Scientist: The binder covers a helix rich in arginine and lysine, the loop after it and a short strand of an RNase A-like domain-containing protein from an unclassified Chryseobacterium.

The target sequence is MATSVTPAPAEASTFTNEAVAESVIRSTIRSNRTAIKSWLKGSNSVDNLVLEYNGVNNIGRGIMRNTGIINELNNARIVLKSNGSGNYFILTAFPK

The starting nanobody is QVQLQESGGGLVQPGGSLRLSCAASGSTSGIDNMGWYRQDPGKGRELVALIIRDGNLVYAGSVKGRFTISRDNAKNTVYLEMSSLKPEDTAVYYCNAGRKVDDDSDEIFWGQGTQVTVSS

This is the structural model for those sequences.
């Protein structure tokens, strides 16, 4: 799976490792399968689909750019981009 | 089984506004997303707007800034506020709902459609 992870502007974040990132992304896509199908159903170009992962275990860390404070993060955001032909790719995914 | 009923369509002049409503009834538990599509005869259905259960929204580029989707979960109803309407917005508008049945299956339901006509 190819993914692009983009940190938040005021906070840089990263998943614990690649395996955790893949597991979070896969779980998020499975949980939102119906919404993804609806999003892809049209024959037209649409906005990216933003999906939220909400977990109870640590899946990554954030560091505040102005203070250096490190936060353990349980949640993530996954952004999908439609290719206009009924398929999509993961534009970015990051802990938050 | 989910039934979707659209209302609020009609004839309006360019620049006008309409509010579409779509009420879901029947076995509505598990509805995961709701949205609006539109279609002219002989063309594919175009996604107009979608709202998913976490509240995130999707719009077609052609309607962004002019249309607003919202949802009243207590009434199982989705709305489309349409403003600054253009002749290109003329279409039959269909309500759509996605329902998660179990981990490996889901269902998509369509309304009967409501006509929106923007004509000078």
């Amino acid at each position: 799976m190819a993914t692009s992870v983009t940190p938040a502007p005021a906070e840089a974040s990263t998943f614990t490792n690649e395996a955790v990132a893949e597991s979070v992304i896969r779980s998020t896509i499975r949980s939102n399968r119906t919404a993804i199908k609806s999003w892809l159903k049209g024959s037209n170009s649409v906005d990216n689909l933003v999906l939220e992962y909400n977990g109870v275990n640590n899946i990554g860390r954030g560091i505040m750019r102005n203070t250096g404070i490190i936060n353990e993060l349980n949640n993530a955001r996954i952004v999908l981009k439609s290719n206009g032909s009924g398929n999509y790719f993961i534009l970015t995914a990051f802990p938050k | 089984q989910v039934q979707l009923q659209e209302s609020g369509g009609g004839l309006v002049q360019p620049g006008g506004s309409l509010r579409l409503s779509c009420a879901a009834s029947g076995s509505t538990s598990g509805i995961d997303n709701m949205g609006w599509y539109r279609q002219d005869p002989g063309k594919g259905r175009e996604l107009v707007a979608l709202i998913i259960r976490d509240g995130n929204l999707v719009y077609a580029g052609s309607v962004k800034g002019r249309f607003t989707i919202s949802r009243d979960n207590a009434k199982n109803t989705v709305y489309l506020e349409m403003s600054s309407l253009k002749p290109e917005d003329t279409a039959v508008y269909y309500c759509n709902a996605g329902r998660k049945v179990d981990d490996d299956s889901d269902e998509i339901f369509w309304g009967q459609g409501t006509q929106v006509t923007v004509s000078s």

Colleague: Structures and outcomes alike are computed predictions, not measurements. Numbering is sequential along each chain, with no antibody scheme.

Scientist: In the binder, CDR2's Val58 rests against target Trp39, Val46, Asp47 and Leu49, and CDR3's Asp103 backbone hydrogen-bonds to target Arg33. What is the expected effect of alanine in place of Val58 and glutamate in place of Asp103?

Colleague: They are expected to enhance binding, and this variant becomes the parent sequence. Ala58 only grazes its neighbours, while Glu103 forms a salt bridge with target Arg30, perhaps through its longer reach. The binder's framework gains a hydrogen bond to the target loop but loses others.

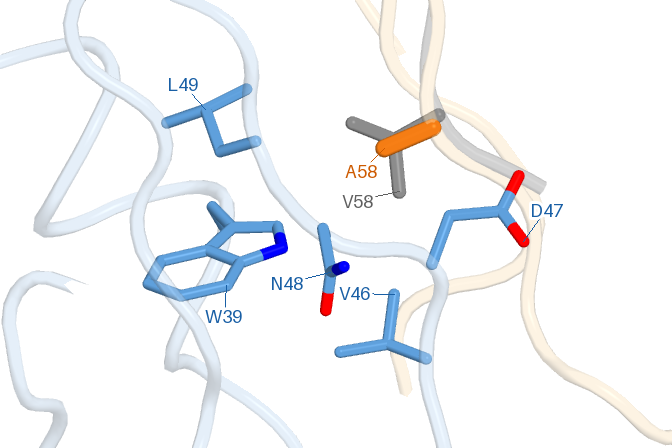
Alanine in place of Val58 near target Trp39 and Val46 to Leu49, with the old side chain gray, the new orange and the target blue. Dashes in these pictures mark polar contacts in a single prediction; the text counts only contacts that most of the models share.

Scientist: CDR2's Tyr59 pairs its backbone with target Asp47, and CDR3's Ser105 grazes target Arg33. Do phenylalanine in place of Tyr59 and valine in place of Ser105 strengthen binding?

Colleague: No, predicted binding weakens. The binder shifts, pairing Phe59 with target Val50, while Val105 still grazes Arg33. The contacts don't explain the move.

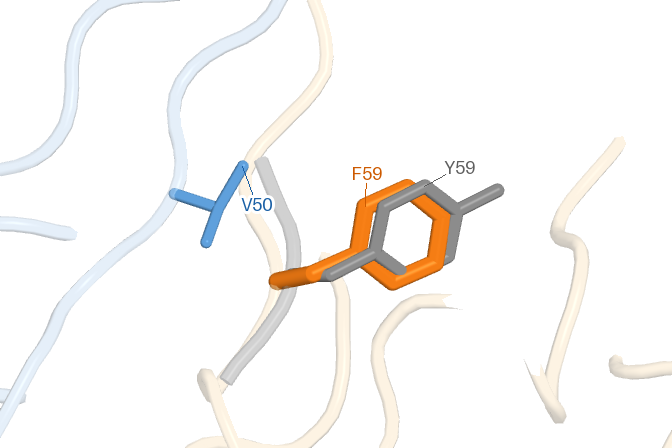
Phenylalanine in place of Tyr59, overlaid near target Val50.

Scientist: CDR1's Asn33 contacts target Ala35 and hydrogen-bonds to Ser38. CDR3's Lys100 skims target Arg30, Ser31 and Thr34, and Ser105 skims Arg33. With valine in place of Asn33, proline in place of Lys100 and glutamate in place of Ser105, is the binder stronger or weaker?

Colleague: Stronger, as modelled, and all three carry forward. Val33 lies against target Thr34, Ala35 and Ser38, while the other two make only light contact. Nonpolar packing and a more negative CDR3 plausibly suit this positive helix.

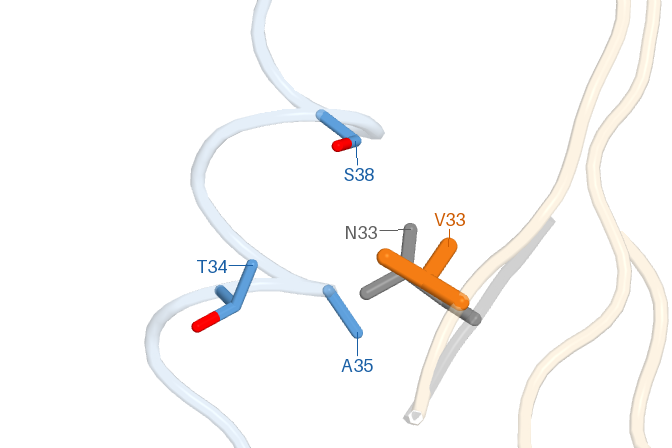
Valine in place of Asn33 beside target Thr34, Ala35 and Ser38.

Scientist: CDR2's Asn56 hydrogen-bonds to target Val50 and Glu52. CDR3's Asp106 forms salt bridges with target Arg33 and Lys37 and hydrogen-bonds to Thr34. What should isoleucine in place of Asn56 and threonine in place of Asp106 do?

Colleague: They are expected to diminish binding greatly. No reliable complex emerges, perhaps because isoleucine lacks the hydrogen-bonding amide and threonine lacks the charge.

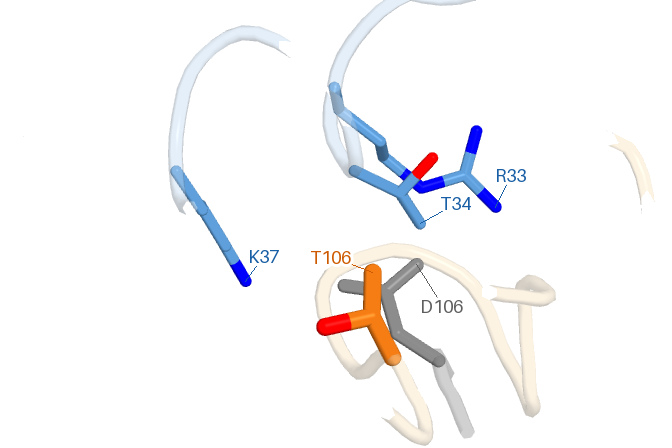
Threonine in place of Asp106, with target Arg33, Thr34 and Lys37.

Scientist: CDR2's Ile52 sits against target Ala35, and Ala58 grazes target Trp39 and Asp47 to Leu49. Do arginine in place of Ile52, methionine in place of Ala58 and glycine in place of the salt-bridging Asp106 improve binding?

Colleague: No, predicted binding weakens sharply, and the binder's placement is uncertain. Crowding in CDR2 or the missing charge could be responsible.

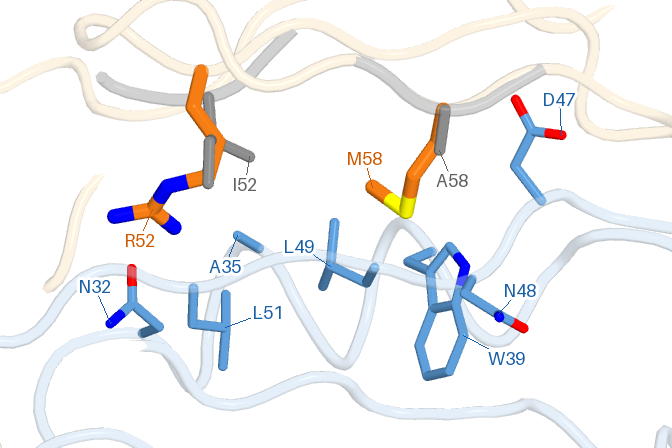
Arginine in place of Ile52 and methionine in place of Ala58, overlaid near target Ala35, Trp39 and Leu49.

Scientist: CDR3's Gly98 and Arg99 just brush target Thr34. Is the binder stronger or weaker with threonine in place of Gly98, asparagine in place of Arg99 and lysine in place of Ala58, beside target Trp39?

Colleague: Much weaker by prediction, with no dependable arrangement. A long, charged lysine may fit poorly beside the target's tryptophan.

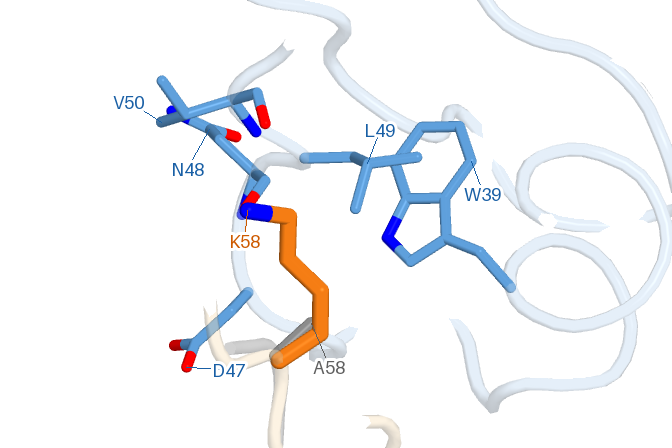
Lysine in place of Ala58, overlaid near target Trp39 and Asp47 to Val50.

Scientist: What is expected from glutamine in place of Tyr59, target Asp47's backbone partner, with asparagine in place of Arg99, near target Thr34?

Colleague: A large predicted loss of binding. Asn99 still brushes Thr34, but Gln59 makes no lasting contact, and the binder's Val33, Ile52 and Lys64 lose packing. Tyrosine may help position the CDR2 backbone.

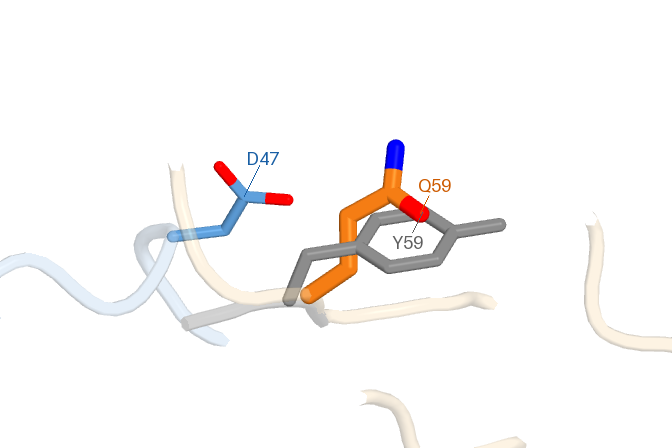
Glutamine in place of Tyr59, with target Asp47.

Scientist: The binder's Ile52, Ala58 and Tyr59 face target Ala35, Trp39 and Asp47 respectively. Do tyrosine in place of Ile52, leucine in place of Ala58 and arginine in place of Tyr59 strengthen binding?

Colleague: No, computed binding is far weaker, without a credible complex. The first two mutations may overfill the interface.

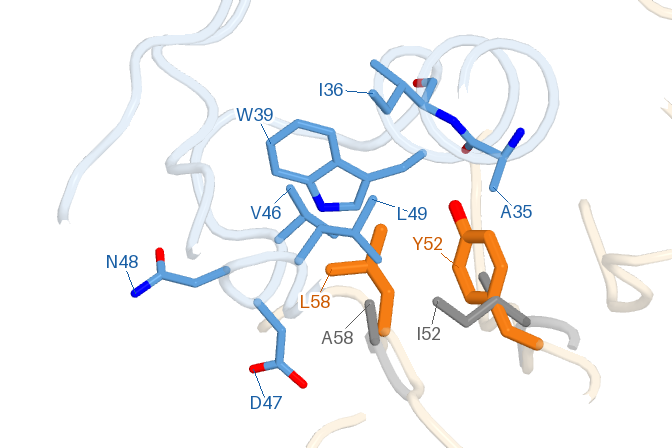
Tyrosine in place of Ile52 and leucine in place of Ala58, overlaid near target Ala35, Trp39 and Leu49.

Scientist: CDR1's Asp32 skims target Ser31, Thr34 and Ala35, CDR2's Leu50 rests on target Ser38 and Trp39, and Ile52 on Ala35. Is the binder stronger or weaker with glutamate in place of Asp32, phenylalanine in place of Leu50 and asparagine in place of Ile52?

Colleague: Far weaker, as modelled. The binder relocates: Glu32 loses contact, Phe50 meets target Thr34, Ala35 and Ser38, and Asn52 hydrogen-bonds to target Ser31's backbone. The original aliphatic pair probably fits the helix better.

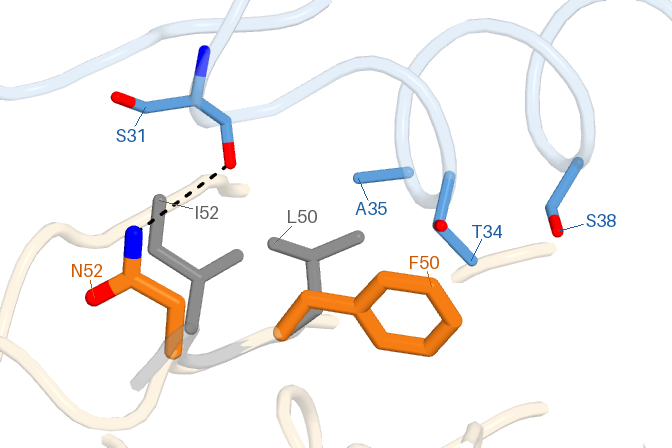
Phenylalanine in place of Leu50 and asparagine in place of Ile52, overlaid near target Ser31, Thr34, Ala35 and Ser38.

Scientist: The binder's Val33 contacts the target helix, Asn56 the strand and Tyr59 the loop. What should asparagine in place of Val33 and phenylalanine in place of both Asn56 and Tyr59 do?

Colleague: They are expected to diminish binding greatly. No trustworthy placement appears, possibly in part because Phe56 cannot make asparagine's side-chain hydrogen bonds.

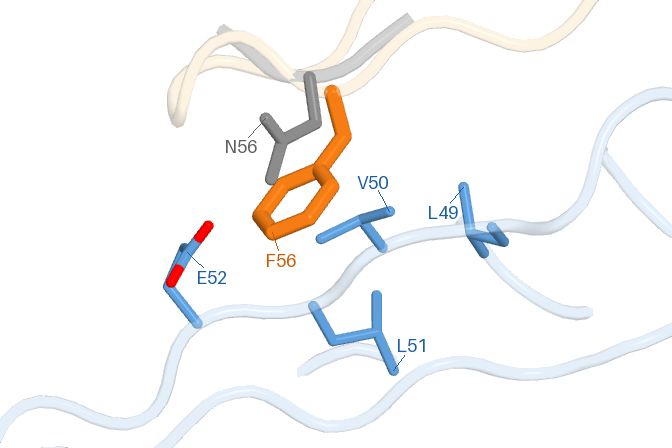
Phenylalanine in place of Asn56, overlaid near target Leu49 to Glu52.

Scientist: CDR3's Asp102 backbone hydrogen-bonds to target Arg33, which Glu105 grazes. Do glycine in place of Asp102 and tyrosine in place of Glu105 strengthen binding?

Colleague: No, predicted binding about matches the parent sequence, which stays. Both new residues reach Arg33 through their backbones, so these side chains seem to matter little. The binder's Asn96 also gains a hydrogen bond to target Ser38.

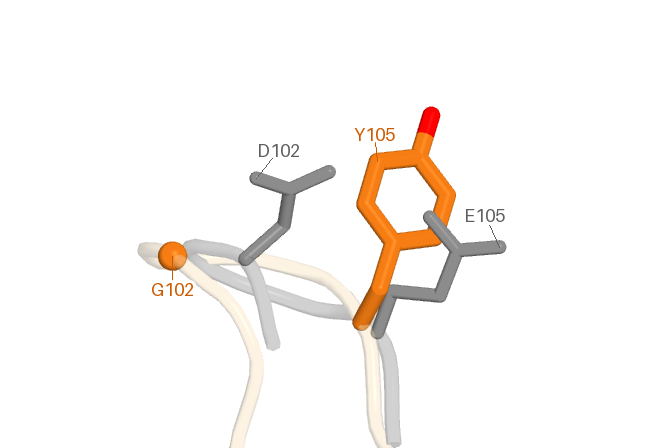
Glycine in place of Asp102 and tyrosine in place of Glu105, with no target residue near enough to draw.

Scientist: Leu50 covers target Ser38 and Trp39, while CDR3's Asn96 and Ile108 skim target Ser38 and Thr34 respectively. Is the binder stronger or weaker with valine in place of Leu50, lysine in place of Asn96 and threonine in place of Ile108?

Colleague: Weaker, by prediction. The binder moves, with Val50 and Lys96 only grazing the helix and Thr108 out of contact. Leucine's fit against Trp39 may be missed.

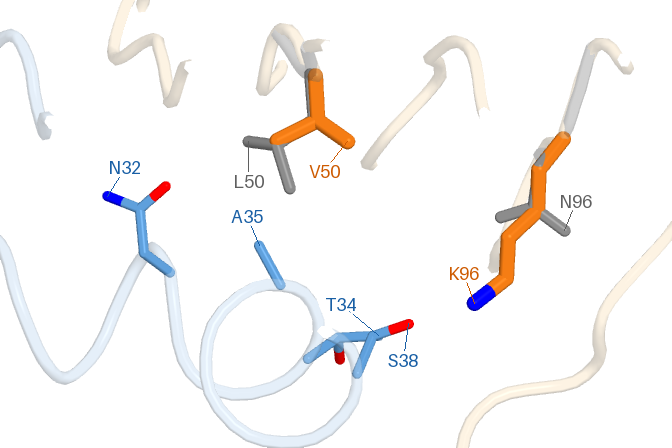
Valine in place of Leu50 and lysine in place of Asn96, overlaid near target Asn32, Thr34, Ala35 and Ser38.

Scientist: The binder's Tyr59 pairs with target Asp47, and the Asp102 and Glu103 backbones hold target Arg33. What is expected from leucine in place of Tyr59, proline in place of Asp102 and aspartate in place of Glu103?

Colleague: Binding is expected to fall steeply. Leu59 pairs with target Val50 in a shifted complex, and both CDR3 residues disengage. Proline may distort that loop.

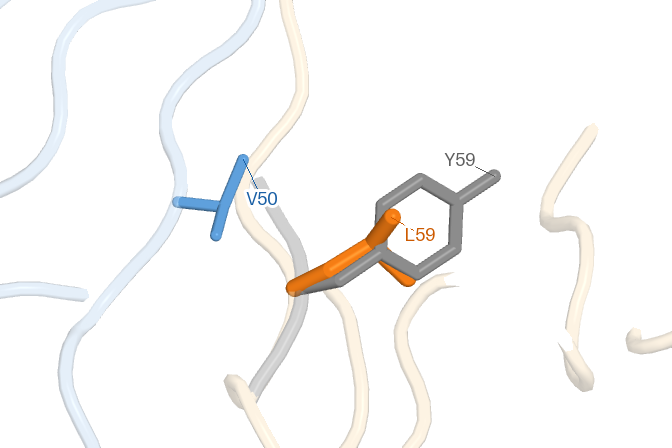
Leucine in place of Tyr59, overlaid near target Val50.

Scientist: CDR2's Asp54 hydrogen-bonds to target Glu52's backbone, despite their like charges. Asp32 and Asn96 skim the target helix. Do serine in place of Asp32, arginine in place of Asp54 and serine in place of Asn96 improve binding?

Colleague: No, predicted binding weakens. Arg54 touches Glu52 without a salt bridge, so reversing the charge apparently gains little. Ser32 grazes target Thr34, and Ser96 loses contact.

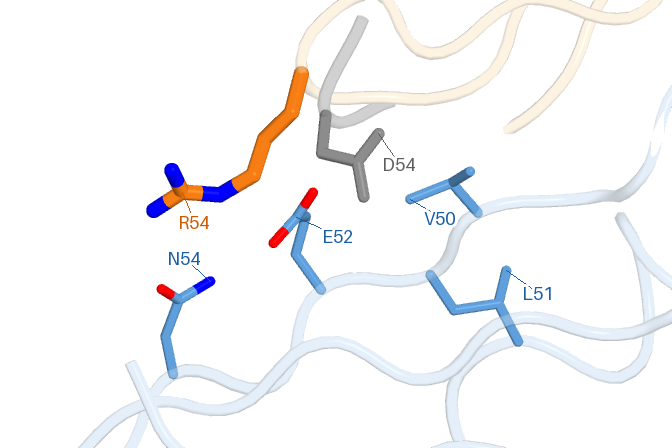
Arginine in place of Asp54, with target Val50 to Glu52 and Asn54.

Scientist: Asp54 meets target Glu52, CDR3's Val101 brushes target Arg33, and Asp106 bridges Arg33 and Lys37. Is the binder stronger or weaker with asparagine in place of Asp54, glutamine in place of Val101 and tyrosine in place of Asp106?

Colleague: Much weaker, as computed. Asn54 only skims the strand, and Gln101 gains a backbone hydrogen bond to Arg33 while Asp102 loses its own. Tyr106 contacts target Thr34 and hydrogen-bonds to Lys37, probably a poor substitute for the salt bridges.

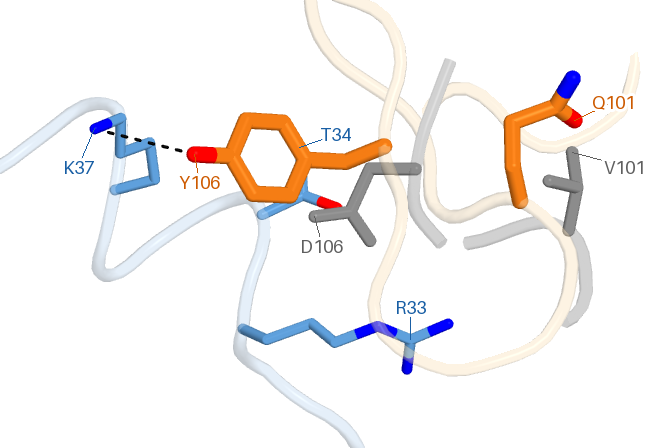
Tyrosine in place of Asp106 and glutamine in place of Val101, with target Arg33, Thr34 and Lys37.

Scientist: The binder's Asn56 holds target Val50 and Glu52, Tyr59 holds Asp47, and Asn96 grazes Ser38. What should tyrosine in place of Asn56, serine in place of Tyr59 and tyrosine in place of Asn96 do?

Colleague: They are expected to diminish binding. The binder settles differently, with Tyr56 against target Ser27, Thr28, Ser31 and Tyr53, Ser59 paired with Val50, and Tyr96 on Thr34. These contacts seemingly cannot replace the original alignment.

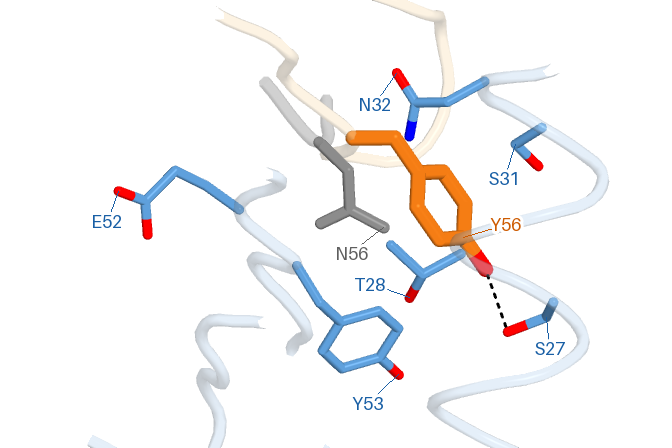
Tyrosine in place of Asn56, overlaid near target Ser27, Thr28, Ser31 and Tyr53.

Scientist: The binder's Val33 lies on target Thr34, Ala35 and Ser38, Asp54 meets Glu52, and Gly98 brushes Thr34. Do arginine in place of Val33, serine in place of Asp54 and alanine in place of Gly98 strengthen binding?

Colleague: No, predicted binding is far weaker, with no convincing complex. A bulky, positive arginine may suit this positive helix poorly.

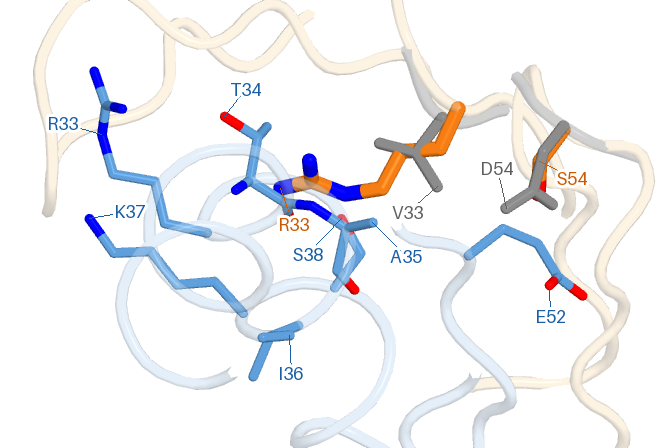
Arginine in place of Val33 and serine in place of Asp54, overlaid near target Arg33 to Ser38 and Glu52.

Scientist: Is the binder stronger or weaker with serine in place of Asp54, beside target Glu52, plus alanine in place of Gly98 and aspartate in place of Ile108, both grazing target Thr34?

Colleague: Stronger, as modelled, so this becomes the parent sequence. Asp108 forms a salt bridge with target Lys41, Ser54 touches Glu52 without charge repulsion, and Ala98 skims Thr34 and Ser38. The binder's Glu46 and Pro100 gain packing too. The previous variant shares two of these mutations, which casts suspicion on its arginine.

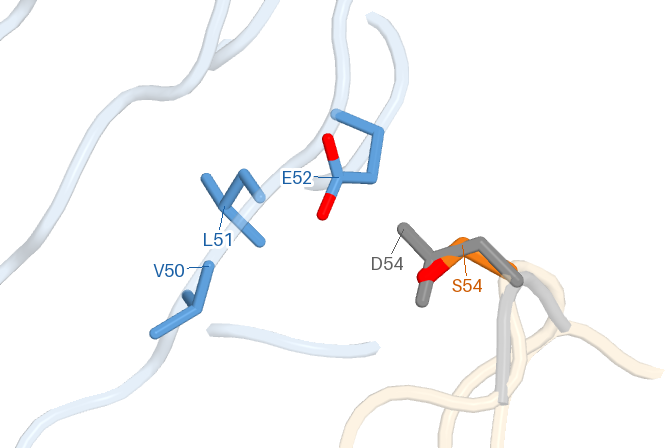
Serine in place of Asp54 beside target Val50, Leu51 and Glu52.

Scientist: Which design is best overall?

Colleague: That one, with a confident interface and far better predicted binding than the start. It keeps the new Val33, Ser54, Ala58, Ala98, Pro100, Glu103, Glu105 and Asp108.

Its sequence is QVQLQESGGGLVQPGGSLRLSCAASGSTSGIDVMGWYRQDPGKGRELVALIIRSGNLAYAGSVKGRFTISRDNAKNTVYLEMSSLKPEDTAVYYCNAARPVDEDEDEDFWGQGTQVTVSS

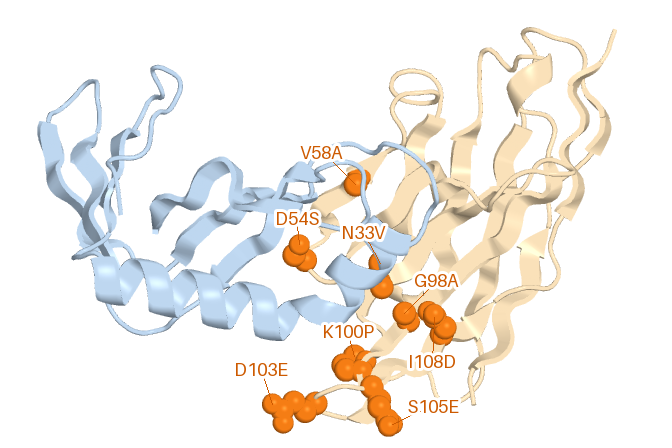
The final complex, with the target pale blue, the binder pale orange and the mutated side chains as orange spheres.

Scientist: What does this target want from a binder?

Colleague: The mutations come in groups, so individual credit is inferred. The predictions favor acidic residues at binder positions 103, 106 and 108, facing target Arg30, Arg33, Lys37 and Lys41. They favor aliphatic Val33, Leu50 and Ile52 against the helix, and small residues at binder positions 54 and 58. The binder's Asn56 supplies hydrogen bonds to the strand, and Tyr59 pairs with target Asp47. Framework Tyr37, Leu47, Lys64 and Trp110 also contact the target but go untested, while binder positions 102 and 105 tolerate some change.

The predictions argue against long side chains at binder position 58, arginine at 33, and replacing Leu50, Ile52, Asn56, Tyr59 or Asp106.